The binder covers a helical surface of a bacterial GatB/YqeY domain-containing protein. One part of this surface is rich in arginine and lysine, while the other sets exposed leucine and phenylalanine side chains among glutamates.

Target sequence: MSLRERLTEEMKVAMKAKADLKLSTIRLIRSAVKNKEIDLKRELDDQGIVEVISTLAKQRRESIRLFNEAGRQDLVEKEEKELVTLLDFLPQQLSREEVADLVVKVVAECGAQGGKDMGRVMKALAPHIAGRADGKMVSEVVKEKLG

Starting design, an 86-residue minibinder: NRPLRLLLALTQYDAMRVHEAIMVRIVMTDDAMEELRRRGEPNSPRGRRLARRHRGLFRQLPRADPAGRRAIARVRRMQREAARRQ

The two are predicted to dock like this:
């Protein structure tokens, strides 16, 4: 089952179950995919859809940090529920430990030695972690290993 | 400086959510129009109303300013005006 098909099926299930927040989040994914397809003038494959969902998840993480800073716990909870739904459609997320193992391998393969090599390491990591890990956490691990 | 940074970030968040809401309504309108097509009724009075709504939503989309640039510029102008009244 393609990710597009899964999104449509889970939208129908959420409608029948009257799971309003889950439904609105799935509708948001479908709309973001459509917007991207209009811009590109072609349909996205599963990888393209994963990238759209990953961008939405990044935005939710940024909003959660903002609302925590502002003391708006009600909005934090709402954003976290949306984030949970978004992550359900992404590939299994890599743990920090799994990211660390990948970073060590890539650092060795690149011959990276210090902080000046950060960009090169991050570029080499990108295809391995696309949609599977938070970019901020990955950069923290890379800094730790090059440091 | 922290209150200003929070105000700008909340302004940008609101702009993003407005854009998202418009896009969700576009998808919902598309679904309704497709259902009428499946029933052989794309040119019914309801079909024509949905088509007008769809066009209207697409006209709104560029004005929603998803990066919040216009909204942030407006906030900064108001801040400069308030500073001059001191």
């Amino acid at each position: 089952m393609s990710l597009r098909e899964r999104l449509t099926e889970e939208m129908k299930v959420a409608m029948k179950a009257k799971a309003d927040l889950k439904l609105s989040t799935i509708r948001l994914i479908r709309s973001a995919v459509k917007n991207k397809e209009i811009d590109l003038k072609r349909e996205l494959d599963d990888q393209g859809i994963v990238e759209v969902i990953s961008t939405l998840a990044k935005q939710r993480r940024e909003s959660i940090r903002l609302f925590n800073e502002a003391g708006r716990q009600d909005l934090v909870e709402k954003e976290e529920k949306e984030l949970v739904t978004l992550l359900d459609f992404l590939p299994q997320q890599l743990s920090r430990e799994e990211v660390a193992d990948l970073v060590v391998k890539v650092v060795a393969e690149c011959g990276a030695q210090g902080g000046k090599d950060m960009g090169r390491v991050m570029k080499a990591l990108a295809p391995h972690i696309a949609g599977r890990a938070d970019g901020k956490m990955v950069s923290e691990v890379v800094k730790e290993k090059l440091g | 400086n922290r209150p200003l940074r929070l105000l700008l970030a909340l302004t940008q968040y609101d702009a993003m959510r407005v854009h998202e809401a418009i896009m969700v309504r576009i998808v919902m309108t598309d679904d309704a129009m497709e259902e009428l097509r499946r029933r052989g009724e794309p040119n019914s009075p309801r079909g024509r109303r949905l088509a007008r709504r769809h066009r209207g939503l697409f006209r709104q989309l560029p004005r929603a300013d998803p990066a919040g640039r216009r909204a942030i510029a407006r906030v900064r102008r108001m801040q400069r005006e308030a500073a001059r009244r001191q």

The binder's first helix supplies nearly all of the interface. Its early turns lie against target L66, F67 and E69, its middle crosses target Q59 and R60, and its later turns follow the target from R27 to N35. From the second helix, binder F58 reaches target I38.

All structures and outcomes here come from a model's predictions, with nothing measured in a laboratory. Each candidate changes a binder residue in the incumbent, the best design so far, and is ranked against it.

## Candidate 1: Y13G

Y13G ranks far lower than the starting design. In the binder's first helix, Y13 rests against target S63, F67 and E79 and forms a hydrogen bond to E79. With glycine there, the model finds no reliable placement for the binder. Glycine removes both ring and hydroxyl and also tends to loosen a helix, so several losses probably act together.

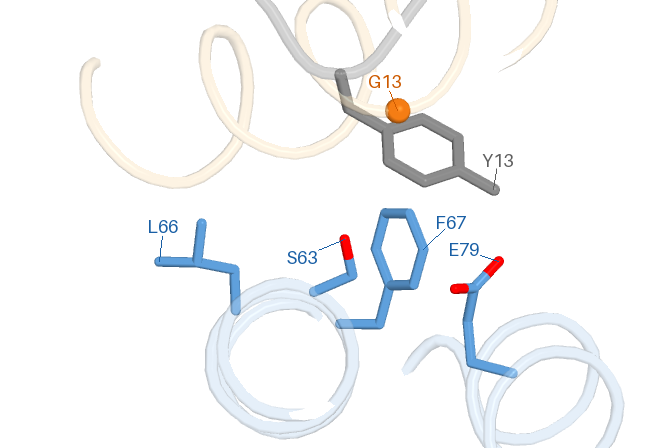
Y13G beside target S63, F67 and E79, with the old side chain in gray, the new residue in orange and the target's residues in blue. These views use one predicted model apiece and draw its polar contacts as dashes; a bond that most other predictions lack is treated as absent in the text.

## Candidate 2: L6I

The calculation is essentially indifferent to L6I. Leucine at this early position in the first helix lies against target E69, and isoleucine does the same. The two are equal in size and differ in branching, a distinction this contact apparently tolerates. The incumbent keeps L6.

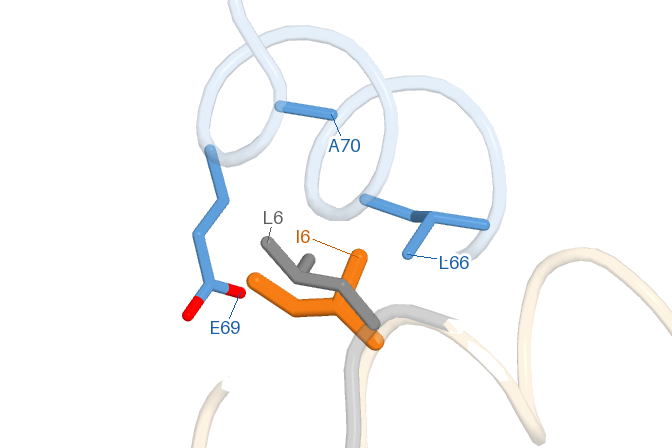
L6I with target L66, E69 and A70.

## Candidate 3: R2F

R2F leaves the ranking about where it was. At the tip of the first helix, binder R2 forms a salt bridge with target E69 and a hydrogen bond to its backbone, whereas phenylalanine makes no lasting contact. The arginine's interactions seem to add little, perhaps because water competes well for them at the edge of the interface. The change is not adopted.

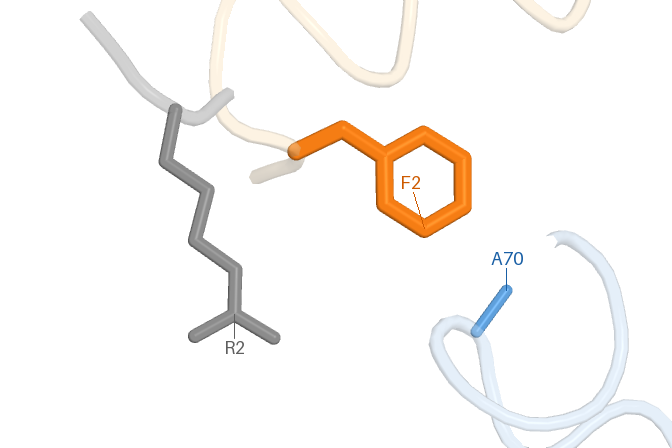
R2F near target A70, with the old binder superimposed on the new pose.

## Candidate 4: V27T

With V27T, the candidate ranks roughly level with the incumbent. Binder V27 sits against target R30, S31 and K34. Threonine, similar in shape, stays against R30 and S31 and adds a hydrogen bond to S31, but no longer meets K34. The polar gain may offset the lost packing, and valine stays.

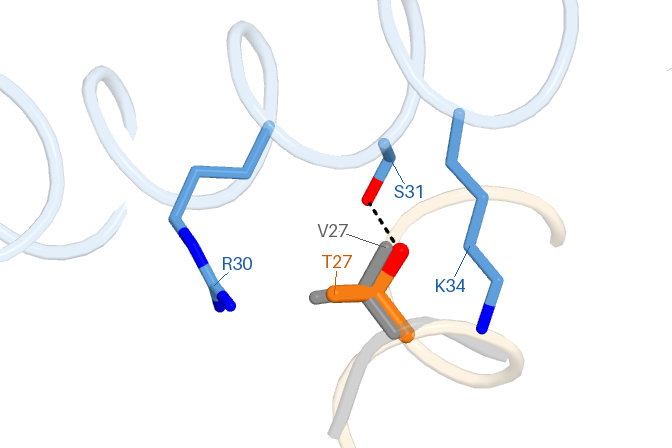
V27T among target R30, S31 and K34.

## Candidate 5: E20R

E20R is strongly disfavored by the calculation. Midway along the first helix, binder E20 touches target L28 and forms a salt bridge with target R60. The arginine variant yields no trustworthy complex. A likely reason is that reversing the charge replaces attraction to R60 with repulsion.

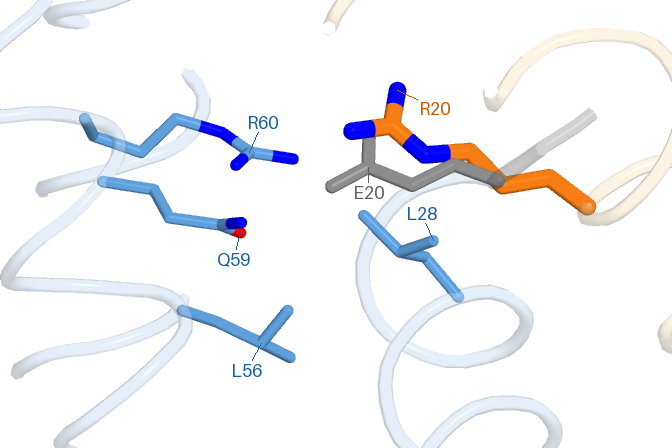
E20R facing target L28, Q59 and R60.

## Candidate 6: M23T

The M23T candidate ranks much lower. The long, flexible side chain of binder M23 lies across target S31 and N35, and with threonine the binder's position becomes uncertain. Threonine is short, polar and branched next to the backbone, so it may both fall short of this surface and suit the helix less well.

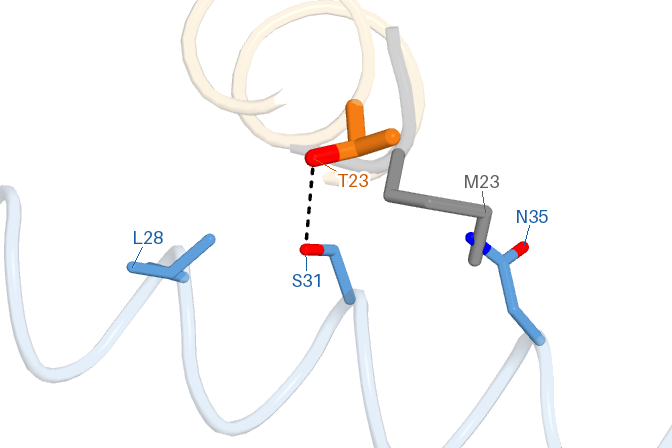
M23T with target L28, S31 and N35.

## Candidate 7: E20F

E20F falls far below the incumbent. Phenylalanine could in principle pack against target L28, as the glutamate does, but it cannot form the salt bridge to target R60, and no dependable arrangement emerges. Because this replacement is neutral, repulsion alone cannot explain the sensitivity of position 20. The negative charge itself appears to matter, although the ring's bulk may contribute.

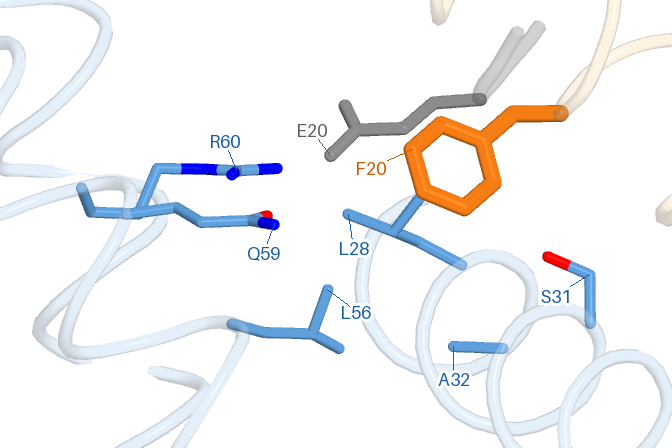
E20F surrounded by target L28, L56, Q59 and R60.

## Candidate 8: D30N

The calculation disfavors D30N. Late in the first helix, binder D30 pairs with the positive charge of target K34. Asparagine has nearly the same shape but no charge, and the model cannot place this variant with confidence. The close match in shape points to the lost salt bridge as the probable cause.

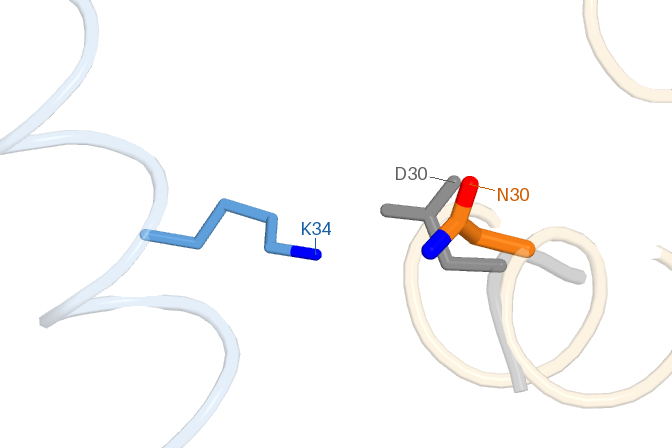
D30N opposite target K34.

## Candidate 9: V24H

V24H ranks lower than the incumbent. Binder V24 nestles against target R27 and L28, whereas the histidine variant has no well-defined position on the target. A compact hydrocarbon suits leucine and the nonpolar stem of arginine, and a larger, more polar ring plausibly fits there poorly.

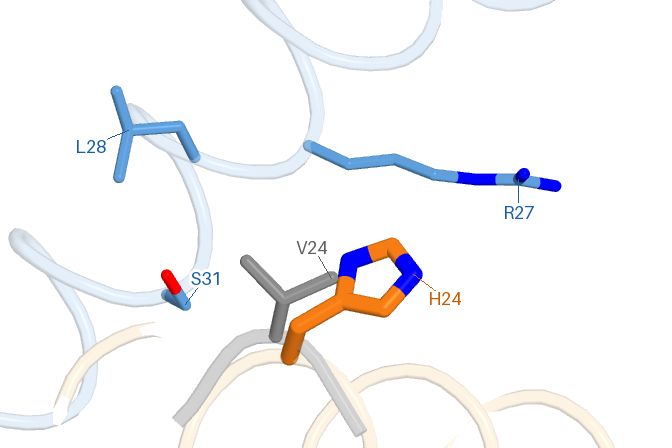
V24H next to target R27, L28 and S31.

## Candidate 10: L10F

L10F is strongly favored by the calculation. Binder L10, in the first helix, contacts target L66 and F67. Phenylalanine preserves those contacts and extends to target A70. Its broad ring probably covers this hydrophobic patch more fully, while also giving F67 an aromatic neighbor. This candidate becomes the incumbent, and F10 is carried forward.

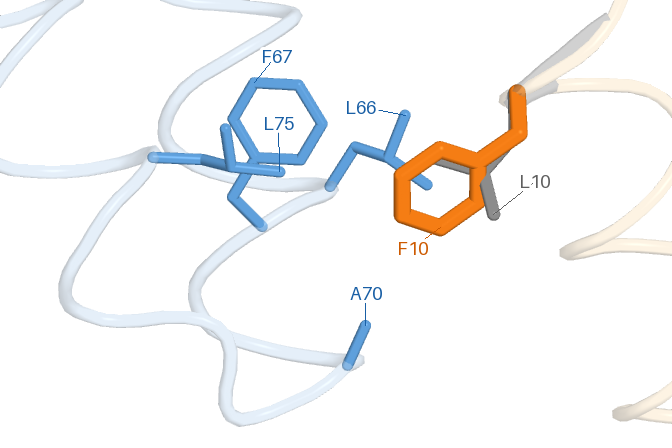
L10F against target L66, F67, A70 and L75.

## Candidate 11: R5V

R5V ranks far lower than the new incumbent. Near the start of the first helix, binder R5 forms a salt bridge with target E69, while valine has no persistent contact with the target. The change removes a positive charge near an acidic residue and puts a short, branched side chain into a helix. Either could account for the drop.

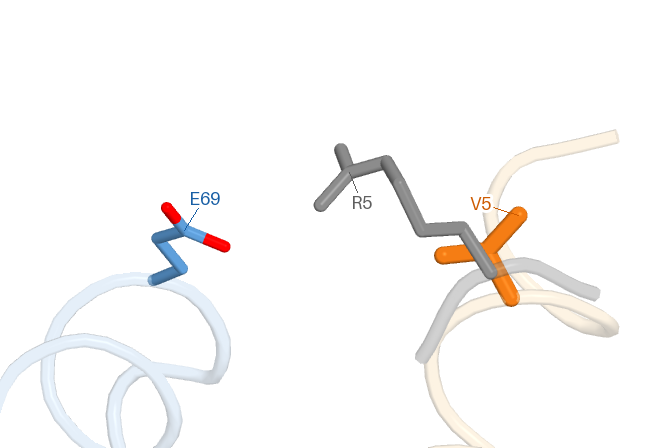
R5V near target E69.

## Candidate 12: M23L

M23L makes little difference to the ranking. Leucine retains methionine's contact with target N35 but gives up the one with target S31. Set beside the result for threonine, obtained before F10 was present, this suggests that position 23 needs a fairly large, nonpolar, helix-friendly side chain more than methionine in particular. The incumbent retains M23.

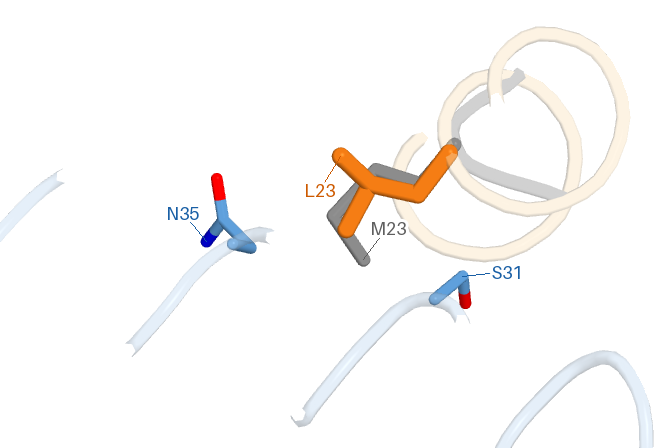
M23L beside target S31 and N35.

## Candidate 13: R2Y

The R2Y candidate is about even with the incumbent. The salt bridge and backbone hydrogen bond to target E69 disappear, and tyrosine finds no regular partner in their place. This agrees with R2F and supports the inference that the tip of the binder's helix contributes little. R2 remains.

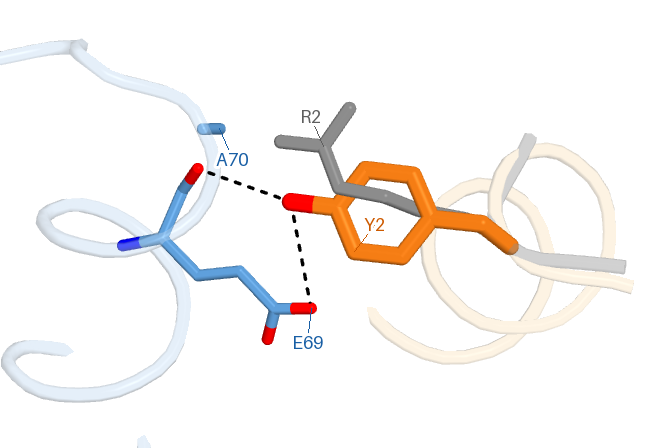
R2Y with target E69 and A70.

## Candidate 14: E20W

The calculation heavily disfavors E20W. Tryptophan replaces the acid that lies on target L28 and pairs with target R60, and the predicted complex becomes unreliable even with binder F10 present. Arginine, phenylalanine and tryptophan all remove the negative charge and add bulk, so these candidates cannot separate the two effects.

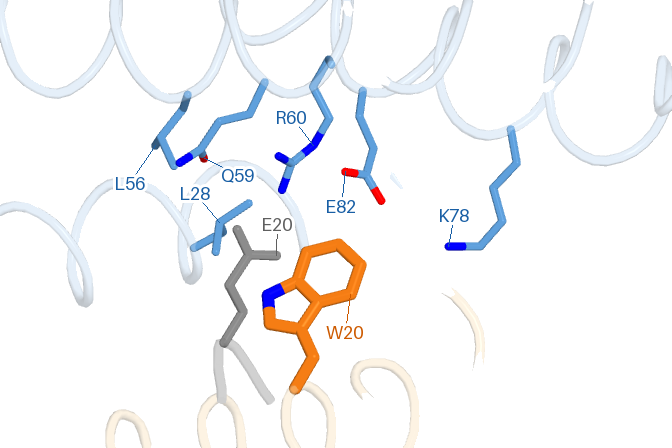
E20W superimposed on the earlier design's pose, with target L28, L56, Q59 and R60.

## Candidate 15: R5K

R5K is neither favored nor disfavored to any clear degree. Lysine does not maintain the arginine's salt bridge to target E69, or any other stable contact. Valine also lacks the bridge yet ranks far lower, so the contacts alone do not explain the difference. Lysine may preserve a looser electrostatic attraction, or simply support the helix better than valine does. The incumbent keeps R5.

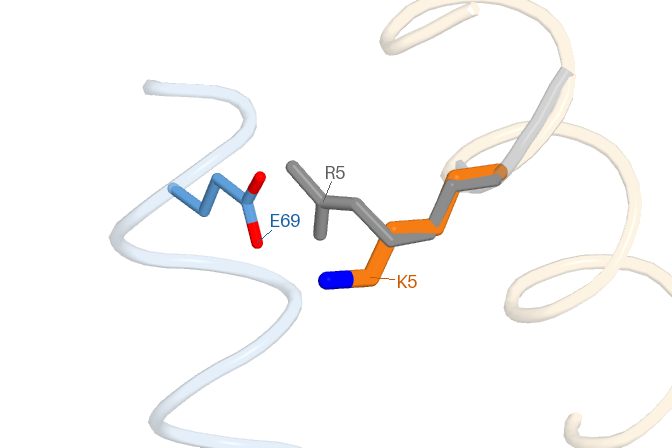
R5K opposite target E69.

## Candidate 16: M16R

With M16R, the ranking is largely unchanged. Binder M16 leans on target Q59 near the middle of the interface. Arginine does so too and adds a hydrogen bond to target S63, but it brings its positive charge close to target R60. The new bond and the repulsion may roughly cancel, and the change is set aside.

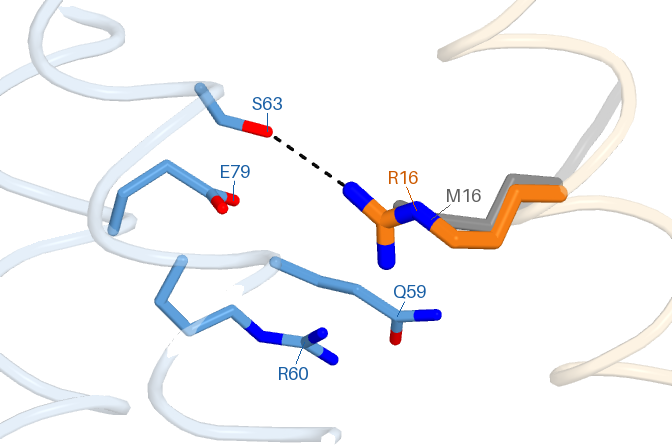
M16R among target Q59, R60 and S63.

## Candidate 17: F10H

F10H ranks much lower than the incumbent. Binder F10 covers target L66, F67 and A70, and with histidine the model no longer settles on a convincing complex. Histidine is also a flat ring, but smaller and more polar. Since even leucine supports a defined interface here, the patch seems to call for nonpolar surface first, with phenylalanine supplying more of it.

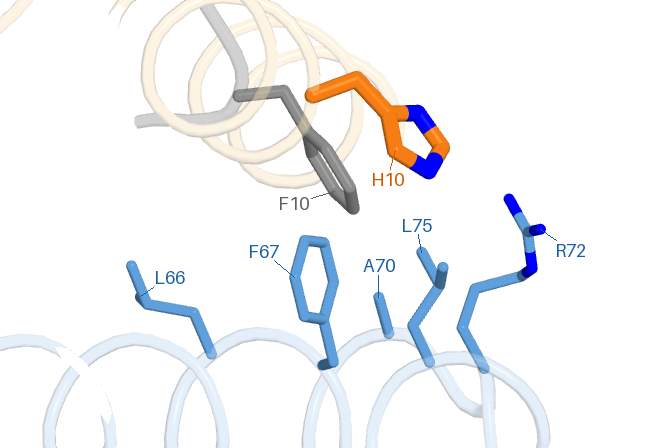
F10H facing target L66, F67, A70 and L75.

## Candidate 18: P66A

P66A ranks higher and becomes the incumbent. Binder position 66 lies in the second helix, where neither proline nor alanine is in sustained contact with the target. Elsewhere, binder M23 and I26 gain packing against target K34 relative to the previous incumbent. Proline lacks the backbone hydrogen that helical bonding requires, whereas alanine readily forms helices. The benefit is therefore probably indirect, with a more regular second helix helping to position the first.

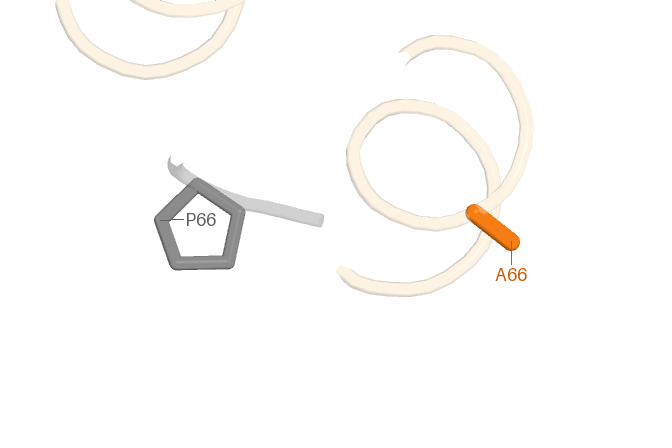
P66A, with the old binder superimposed on the new pose and no target residue near enough to be drawn.

## What the predictions favor

The best design overall is L10F+P66A, which ranks far higher than the starting design and has a confidently predicted interface.

Final sequence: NRPLRLLLAFTQYDAMRVHEAIMVRIVMTDDAMEELRRRGEPNSPRGRRLARRHRGLFRQLPRADAAGRRAIARVRRMQREAARRQ

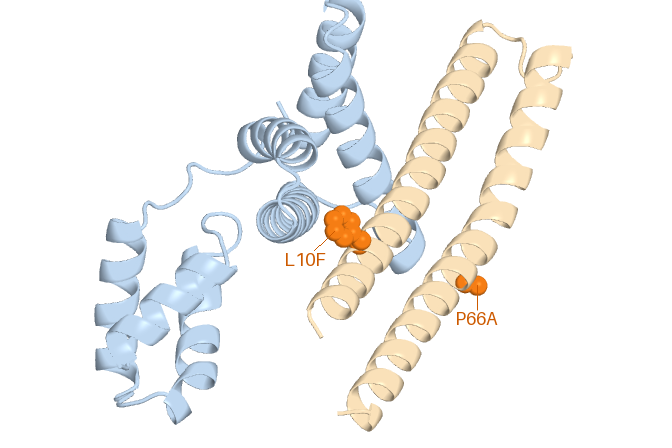
The whole final complex, with the target in pale blue, the binder in pale orange and the side chains changed by L10F+P66A as orange spheres.

The predictions favor a long binder helix whose chemistry follows the target surface turn by turn. At the hydrophobic patch, they prefer phenylalanine at binder position 10, covering target L66, F67 and A70, and tyrosine at 13, meeting target F67 and hydrogen bonding to E79. Toward the basic region, they prefer acids, with binder E20 opposite target R60 and binder D30 opposite target K34. Between those acids, they favor a sizable nonpolar residue at 23, either methionine or leucine, and a compact one such as valine at 24. Binder position 5 does best with a long, positive side chain, and alanine is preferred to proline at 66, away from the interface.

Binder positions 2, 6, 16 and 27 tolerate the replacements tried, and the added hydrogen bonds at 16 and 27 bring no clear gain. To preserve predicted binding, avoid a polar ring at 10 or 24, loss of the side chain at 13, a bulky neutral or positive residue at 20, loss of the charge at 30, and short, branched side chains at 5 and 23.